Q: The target is 7,8-dihydroneopterin aldolase from Nitriliruptoria.

Target sequence: MGAGDRIELVGLRAYGRHGVQPEEHTRGQPFVVDVTLSVDLRGAGASDALRDTVDYGALADRVRAAITDTRFDLIEALAEHVAGLALDEPRVEEASVRVAKPHAPVPADVGEVAVSVTRSRESAS

Starting nanobody, numbered sequentially: EVQLVESGGGLVQAGGSLRLSCVASGIINDDDFLAWYRQPPGNERDWVATIWEDLPGYADSVKGRFTVSRDNAKNTLYLQMNSLEPEDTATYYCWDEPRKIWGQGTLVTVSS

A: All structures and effects here come from a structural model, so they are likely but unverified predictions.

Q: What do D54N, L55K and Y58W do in the binder's CDR2?

A: Their predicted effect is strongly negative, and the mutant has no reliable pose. Originally, Asp54 forms a salt bridge with target Arg13, Leu55 rests against target Arg13, Ala14, Tyr15 and Pro30, and Tyr58 makes a backbone hydrogen bond with target Arg17. Removing a negative charge and adding a positive one near an arginine may be costly.

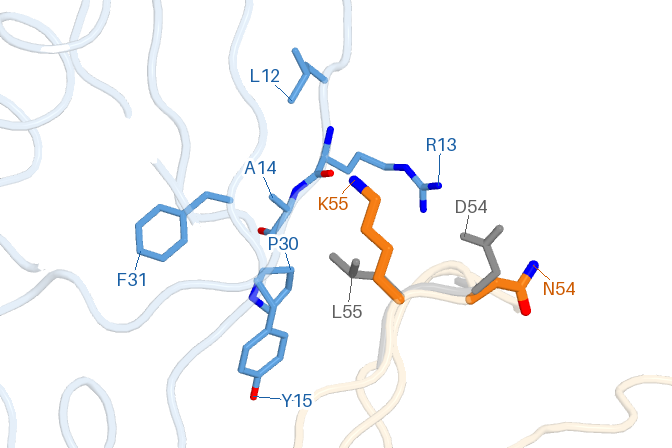
L55K and D54N overlaid on the earlier pose near Arg13 and Tyr15, with old side chains gray, new ones orange and target residues blue. Each close-up shows one of several predicted models, with close polar atoms joined by dashes; only those that persist from model to model count as bonds in the text.

Q: What about F33W, L55V and Y58E?

A: The predicted effect is negative, again without a dependable pose. Binder Phe33, in CDR1, normally lies against target Arg27, Pro30 and His103. Enlarging it while shortening Leu55 could spoil the fit, but no swap can be singled out.

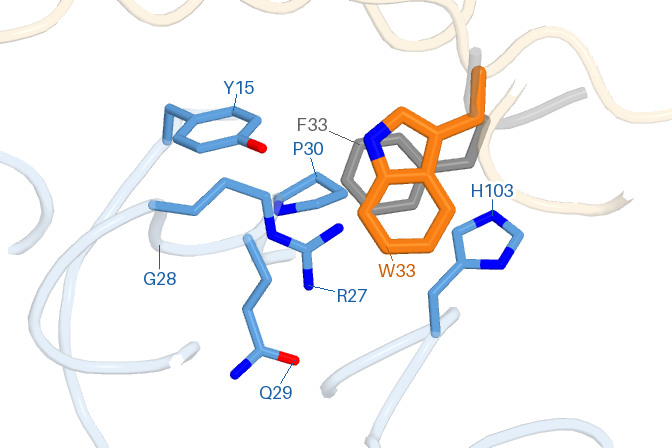
F33W near target Arg27, Pro30 and His103.

Q: And F33Y alone?

A: It has a negative predicted effect. Tyrosine adds hydrogen bonds to target Arg27 and the Gly28 backbone, but binder Thr50 loses its hold on target Tyr15 and Arg27, and framework Trp47 leaves target Thr26. The hydroxyl may unsettle its neighbors.

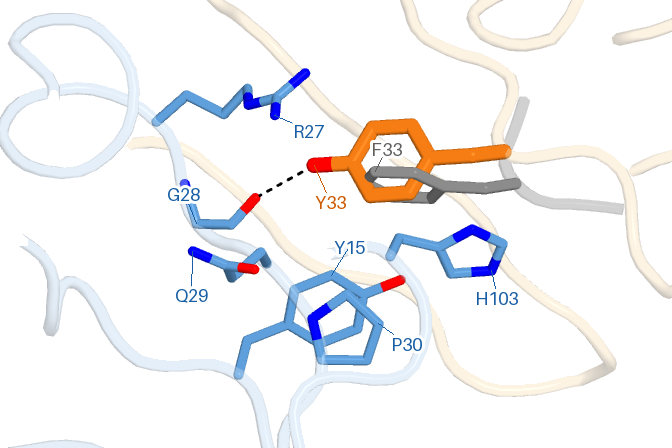
F33Y beside target Arg27 and Gly28.

Q: How do P56T and G57D fare in CDR2?

A: The predicted effect is positive, making this the best design so far. Both old residues only graze target Tyr15. Thr56 makes no lasting contact, but Asp57 leans on Tyr15 and forms a salt bridge with target Arg17. Binder Phe33 also reaches Tyr15, while Tyr58 loses its backbone bond. The new charge pair plausibly drives the gain.

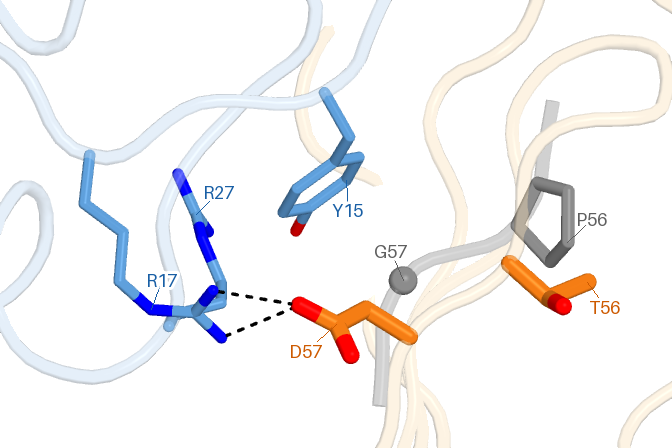
G57D and P56T near target Tyr15 and Arg17.

Q: What if F33W, E53T and L55Q are added?

A: Together they have a strongly negative predicted effect. Trp33 keeps phenylalanine's contacts, but Thr53 gives up glutamate's salt bridge to target Arg13. Gln55 also leaves Arg13, bonding to the target's Tyr15 backbone. Binder Trp52 loses target Pro102 and its hydrogen bond to His103, suggesting that CDR2 shifts.

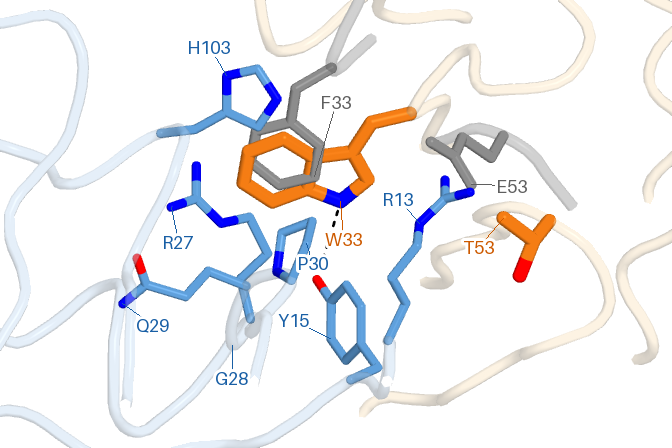
F33W and E53T with target Arg13, Pro30 and His103.

Q: What happens with F33Y and T50L?

A: The predicted effect is strongly negative, with no trustworthy pose. In CDR2, leucine cannot make Thr50's hydrogen bond to target Tyr15. Its branched side chain might also crowd Tyr33, though that is conjecture.

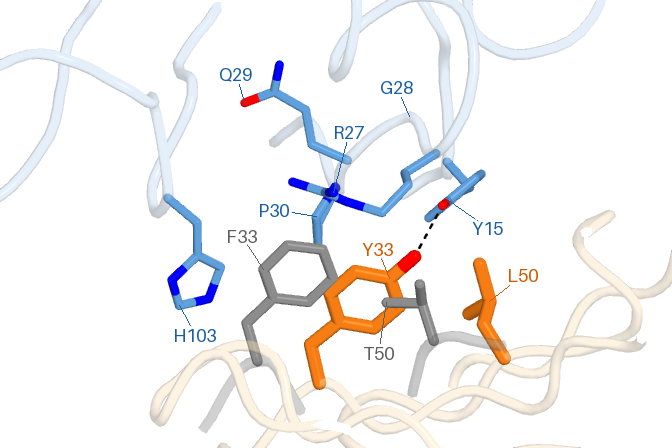
F33Y and T50L near target Tyr15 and Arg27.

Q: How about L55F?

A: Here the predicted effect is negative. The ring trades leucine's contacts with target Arg13 and Ala14 for Tyr15. Binder Thr50 and Trp52 lose their hydrogen bonds to target Tyr15 and His103, so the extra bulk may displace the loop.

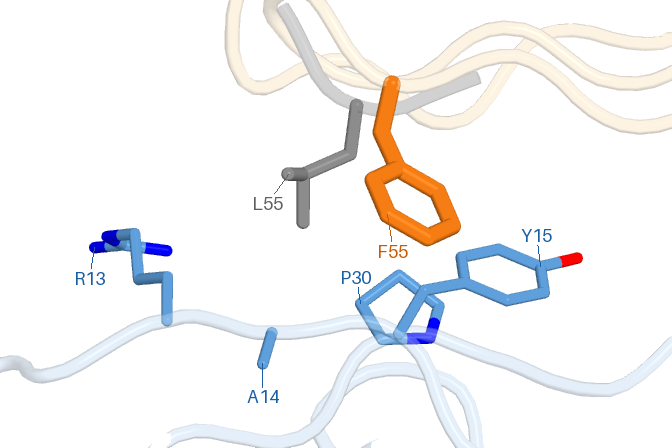
L55F beside target Arg13, Ala14 and Tyr15.

Q: What comes of D57Y with W95K and P98H in CDR3?

A: The predicted effect is about neutral, and the swaps are not kept. Tyr57 replaces the salt bridge to target Arg17 with packing and a hydrogen bond. Lys95 loses tryptophan's faint contact with target Arg27, while His98 bonds to target Asp109. Gains and losses may cancel.

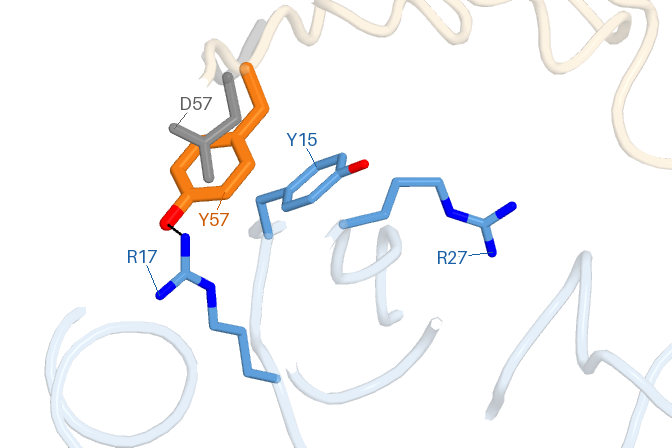
D57Y with target Tyr15 and Arg17.

Q: And L55A?

A: This swap has a strongly negative predicted effect and leaves the pose uncertain. Alanine probably cannot fill leucine's space against target Arg13 and Ala14. Since phenylalanine also does worse, size and shape both seem to matter.

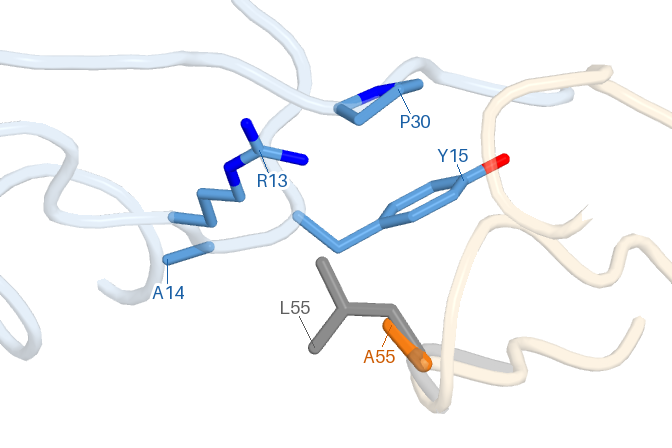
L55A overlaid on the earlier pose near target Arg13 and Ala14.

Q: What do E53Q, E97D and P98D do?

A: Their predicted effect is positive, so this becomes the best design so far. Gln53 holds target Arg13 through a hydrogen bond instead of a salt bridge, and the shorter Asp97 stays paired with target Arg27. Asp98 hydrogen-bonds to target His103, which proline only brushed. That bond may help, though no mutant isolates it.

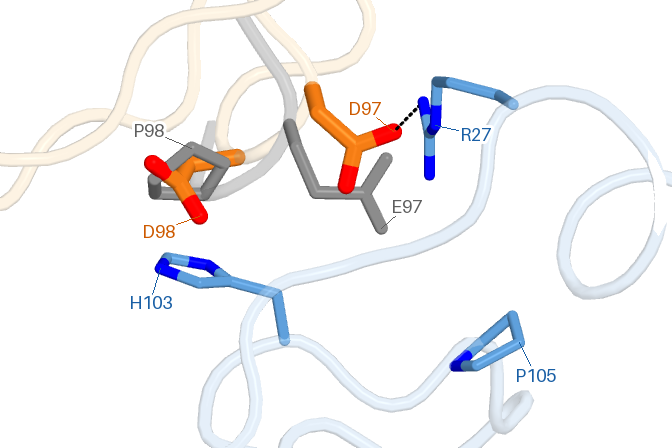
E97D and P98D near target Arg27 and His103.

Q: How does F33Y behave in this design?

A: The predicted effect is negative again. Tyrosine bonds to target Arg27 and the Gly28 backbone but loses phenylalanine's contact with Gln29. Those bonds may not repay the cost of taking a hydroxyl out of water.

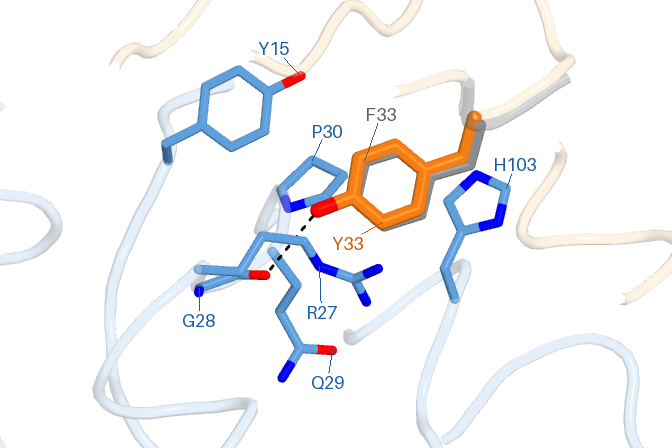
F33Y among target Arg27, Gly28 and Gln29.

Q: What about D57F?

A: A negative effect is predicted. Phenylalanine lies against target Tyr15 and Arg17, but the salt bridge is gone. Arg17 seems to prefer a polar partner, which aspartate and the earlier tyrosine both supply.

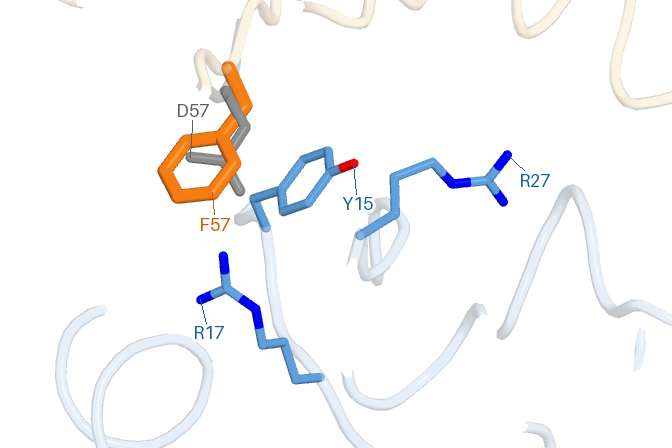
D57F beside target Tyr15 and Arg17.

Q: And T50M?

A: With a positive predicted effect, it becomes the best design so far. Methionine gives up threonine's hydrogen bond to target Tyr15, keeps the packing on Tyr15 and Arg27, and reaches Gly28. A flexible, unbranched chain may fill this space better.

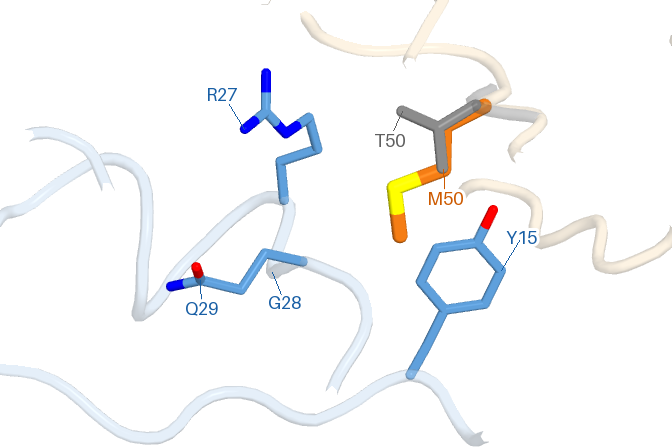
T50M near target Tyr15, Arg27 and Gly28.

Q: What follows from D31S, L55F and D98Q?

A: The predicted effect is strongly negative, and no convincing pose emerges. Binder Asp31, in CDR1, bonds to target His103 through its backbone, and Asp98 bonds to it too. Replacing both may compound the harm L55F does alone.

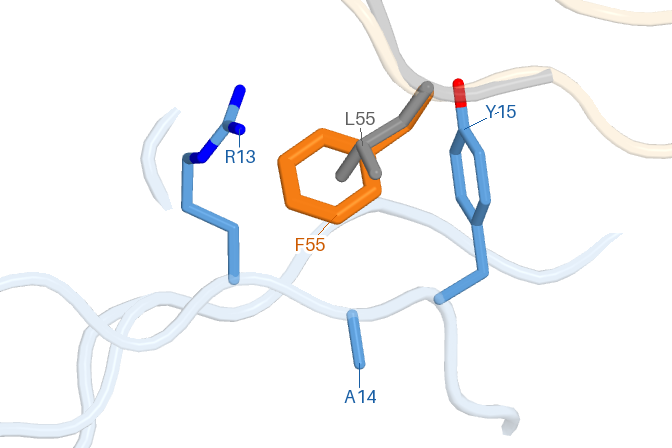
L55F overlaid on the earlier pose by target Arg13, Ala14 and Tyr15.

Q: How do F33L, L55P and D57F fare?

A: Their predicted effect is strongly negative. Leu33 keeps only target Pro30 and His103. Pro55 retains only target Arg13 and loses the backbone bond to Tyr15. Phe57 abandons target Arg17 for Arg13, Ala14 and Pro30, suggesting a rearranged interface.

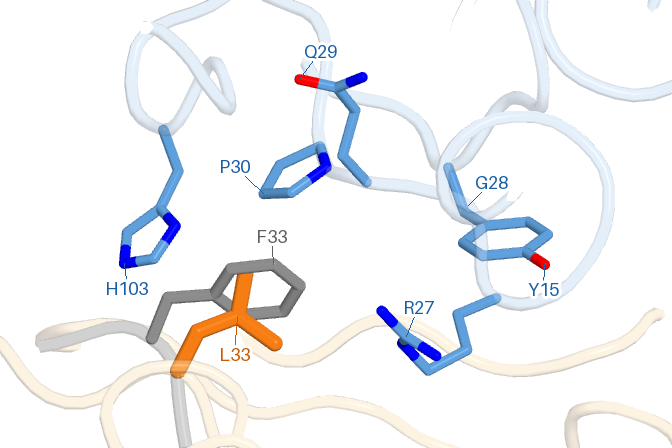
F33L near target Tyr15, Pro30 and His103.

Q: What about F33I, M50W and L55Y?

A: For this mutant the predicted effect is strongly negative, with no credible pose. All three original residues touch target Tyr15. Losing one ring and adding two others around it may disrupt the fit.

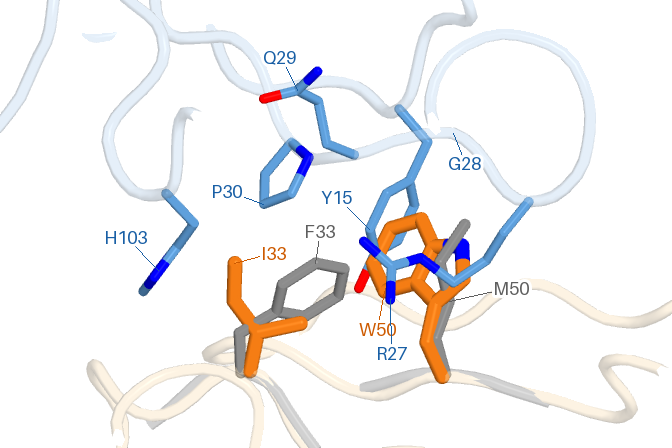
F33I and M50W overlaid on the earlier pose near target Tyr15 and Arg27.

Q: And N29D with M50T?

A: The pair has a negative predicted effect. Binder position 29, in CDR1, makes no lasting contact either way. Thr50 regains its bond to target Tyr15 but no longer reaches Gly28, and framework Tyr37 loses a hydrogen bond to target Arg27. This fits methionine's earlier advantage.

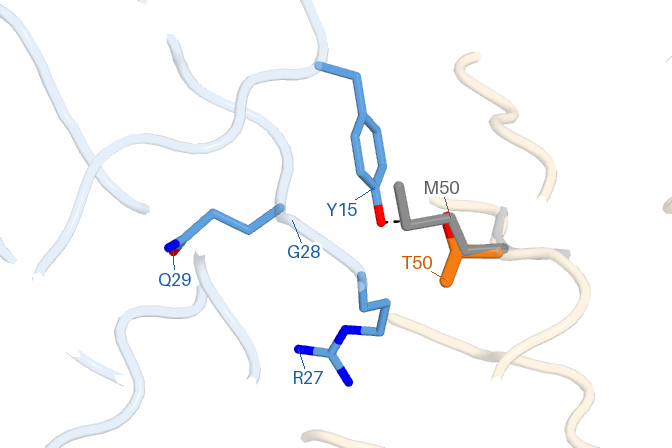
M50T beside target Tyr15, Arg27 and Gly28.

Q: What does D57G do?

A: The predicted effect is strongly negative. Glycine loses the salt bridge to target Arg17 and hardly reaches Tyr15. Binder Asp31, Phe33 and Tyr37 lose contacts too, so Asp57 likely steadies the wider interface.

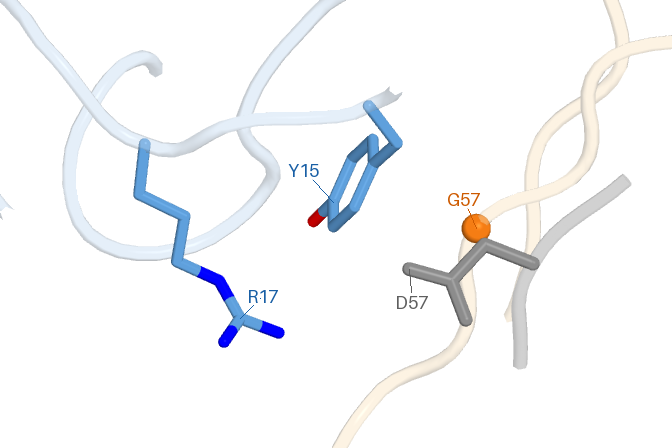
D57G near target Tyr15 and Arg17.

Q: Which design is best overall?

A: The one carrying T50M, E53Q, P56T, G57D, E97D and P98D. It is predicted to be far better than the start, with a confidently modelled interface.

Final sequence: EVQLVESGGGLVQAGGSLRLSCVASGIINDDDFLAWYRQPPGNERDWVAMIWQDLTDYADSVKGRFTVSRDNAKNTLYLQMNSLEPEDTATYYCWDDDRKIWGQGTLVTVSS

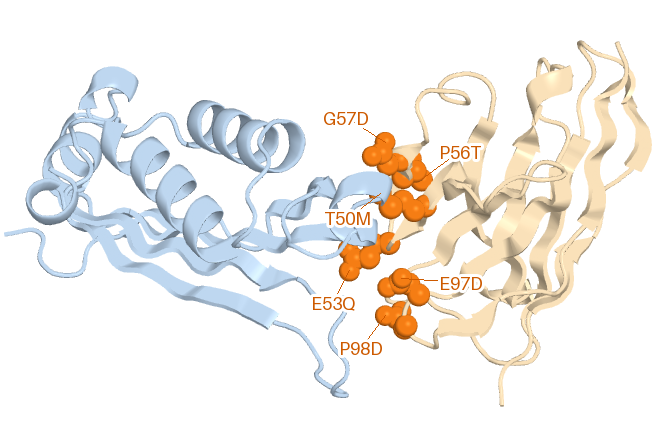
The final complex, with the target pale blue, the binder pale orange and changed side chains as orange spheres.

Q: What does this target want from a binder?

A: The predictions favor a close-fitting hydrophobic center with acidic residues around it. Binder Phe33, Met50, Trp52 and Leu55 together cover the target surface around Tyr15, Pro30 and His103. They favor a plain aromatic ring at 33, a flexible nonpolar chain at 50 and leucine's size at 55; Trp52 is never varied.

Binder Asp54, Asp57 and Asp97 pair with target Arg13, Arg17 and Arg27 respectively, with the clearest evidence for Asp57. Gln53 and Asp98 add hydrogen bonds to target Arg13 and His103.

The predictions argue against a hydroxyl on the ring at 33, a much smaller or bulkier residue at 55, and leaving target Arg17 without a polar partner at 57.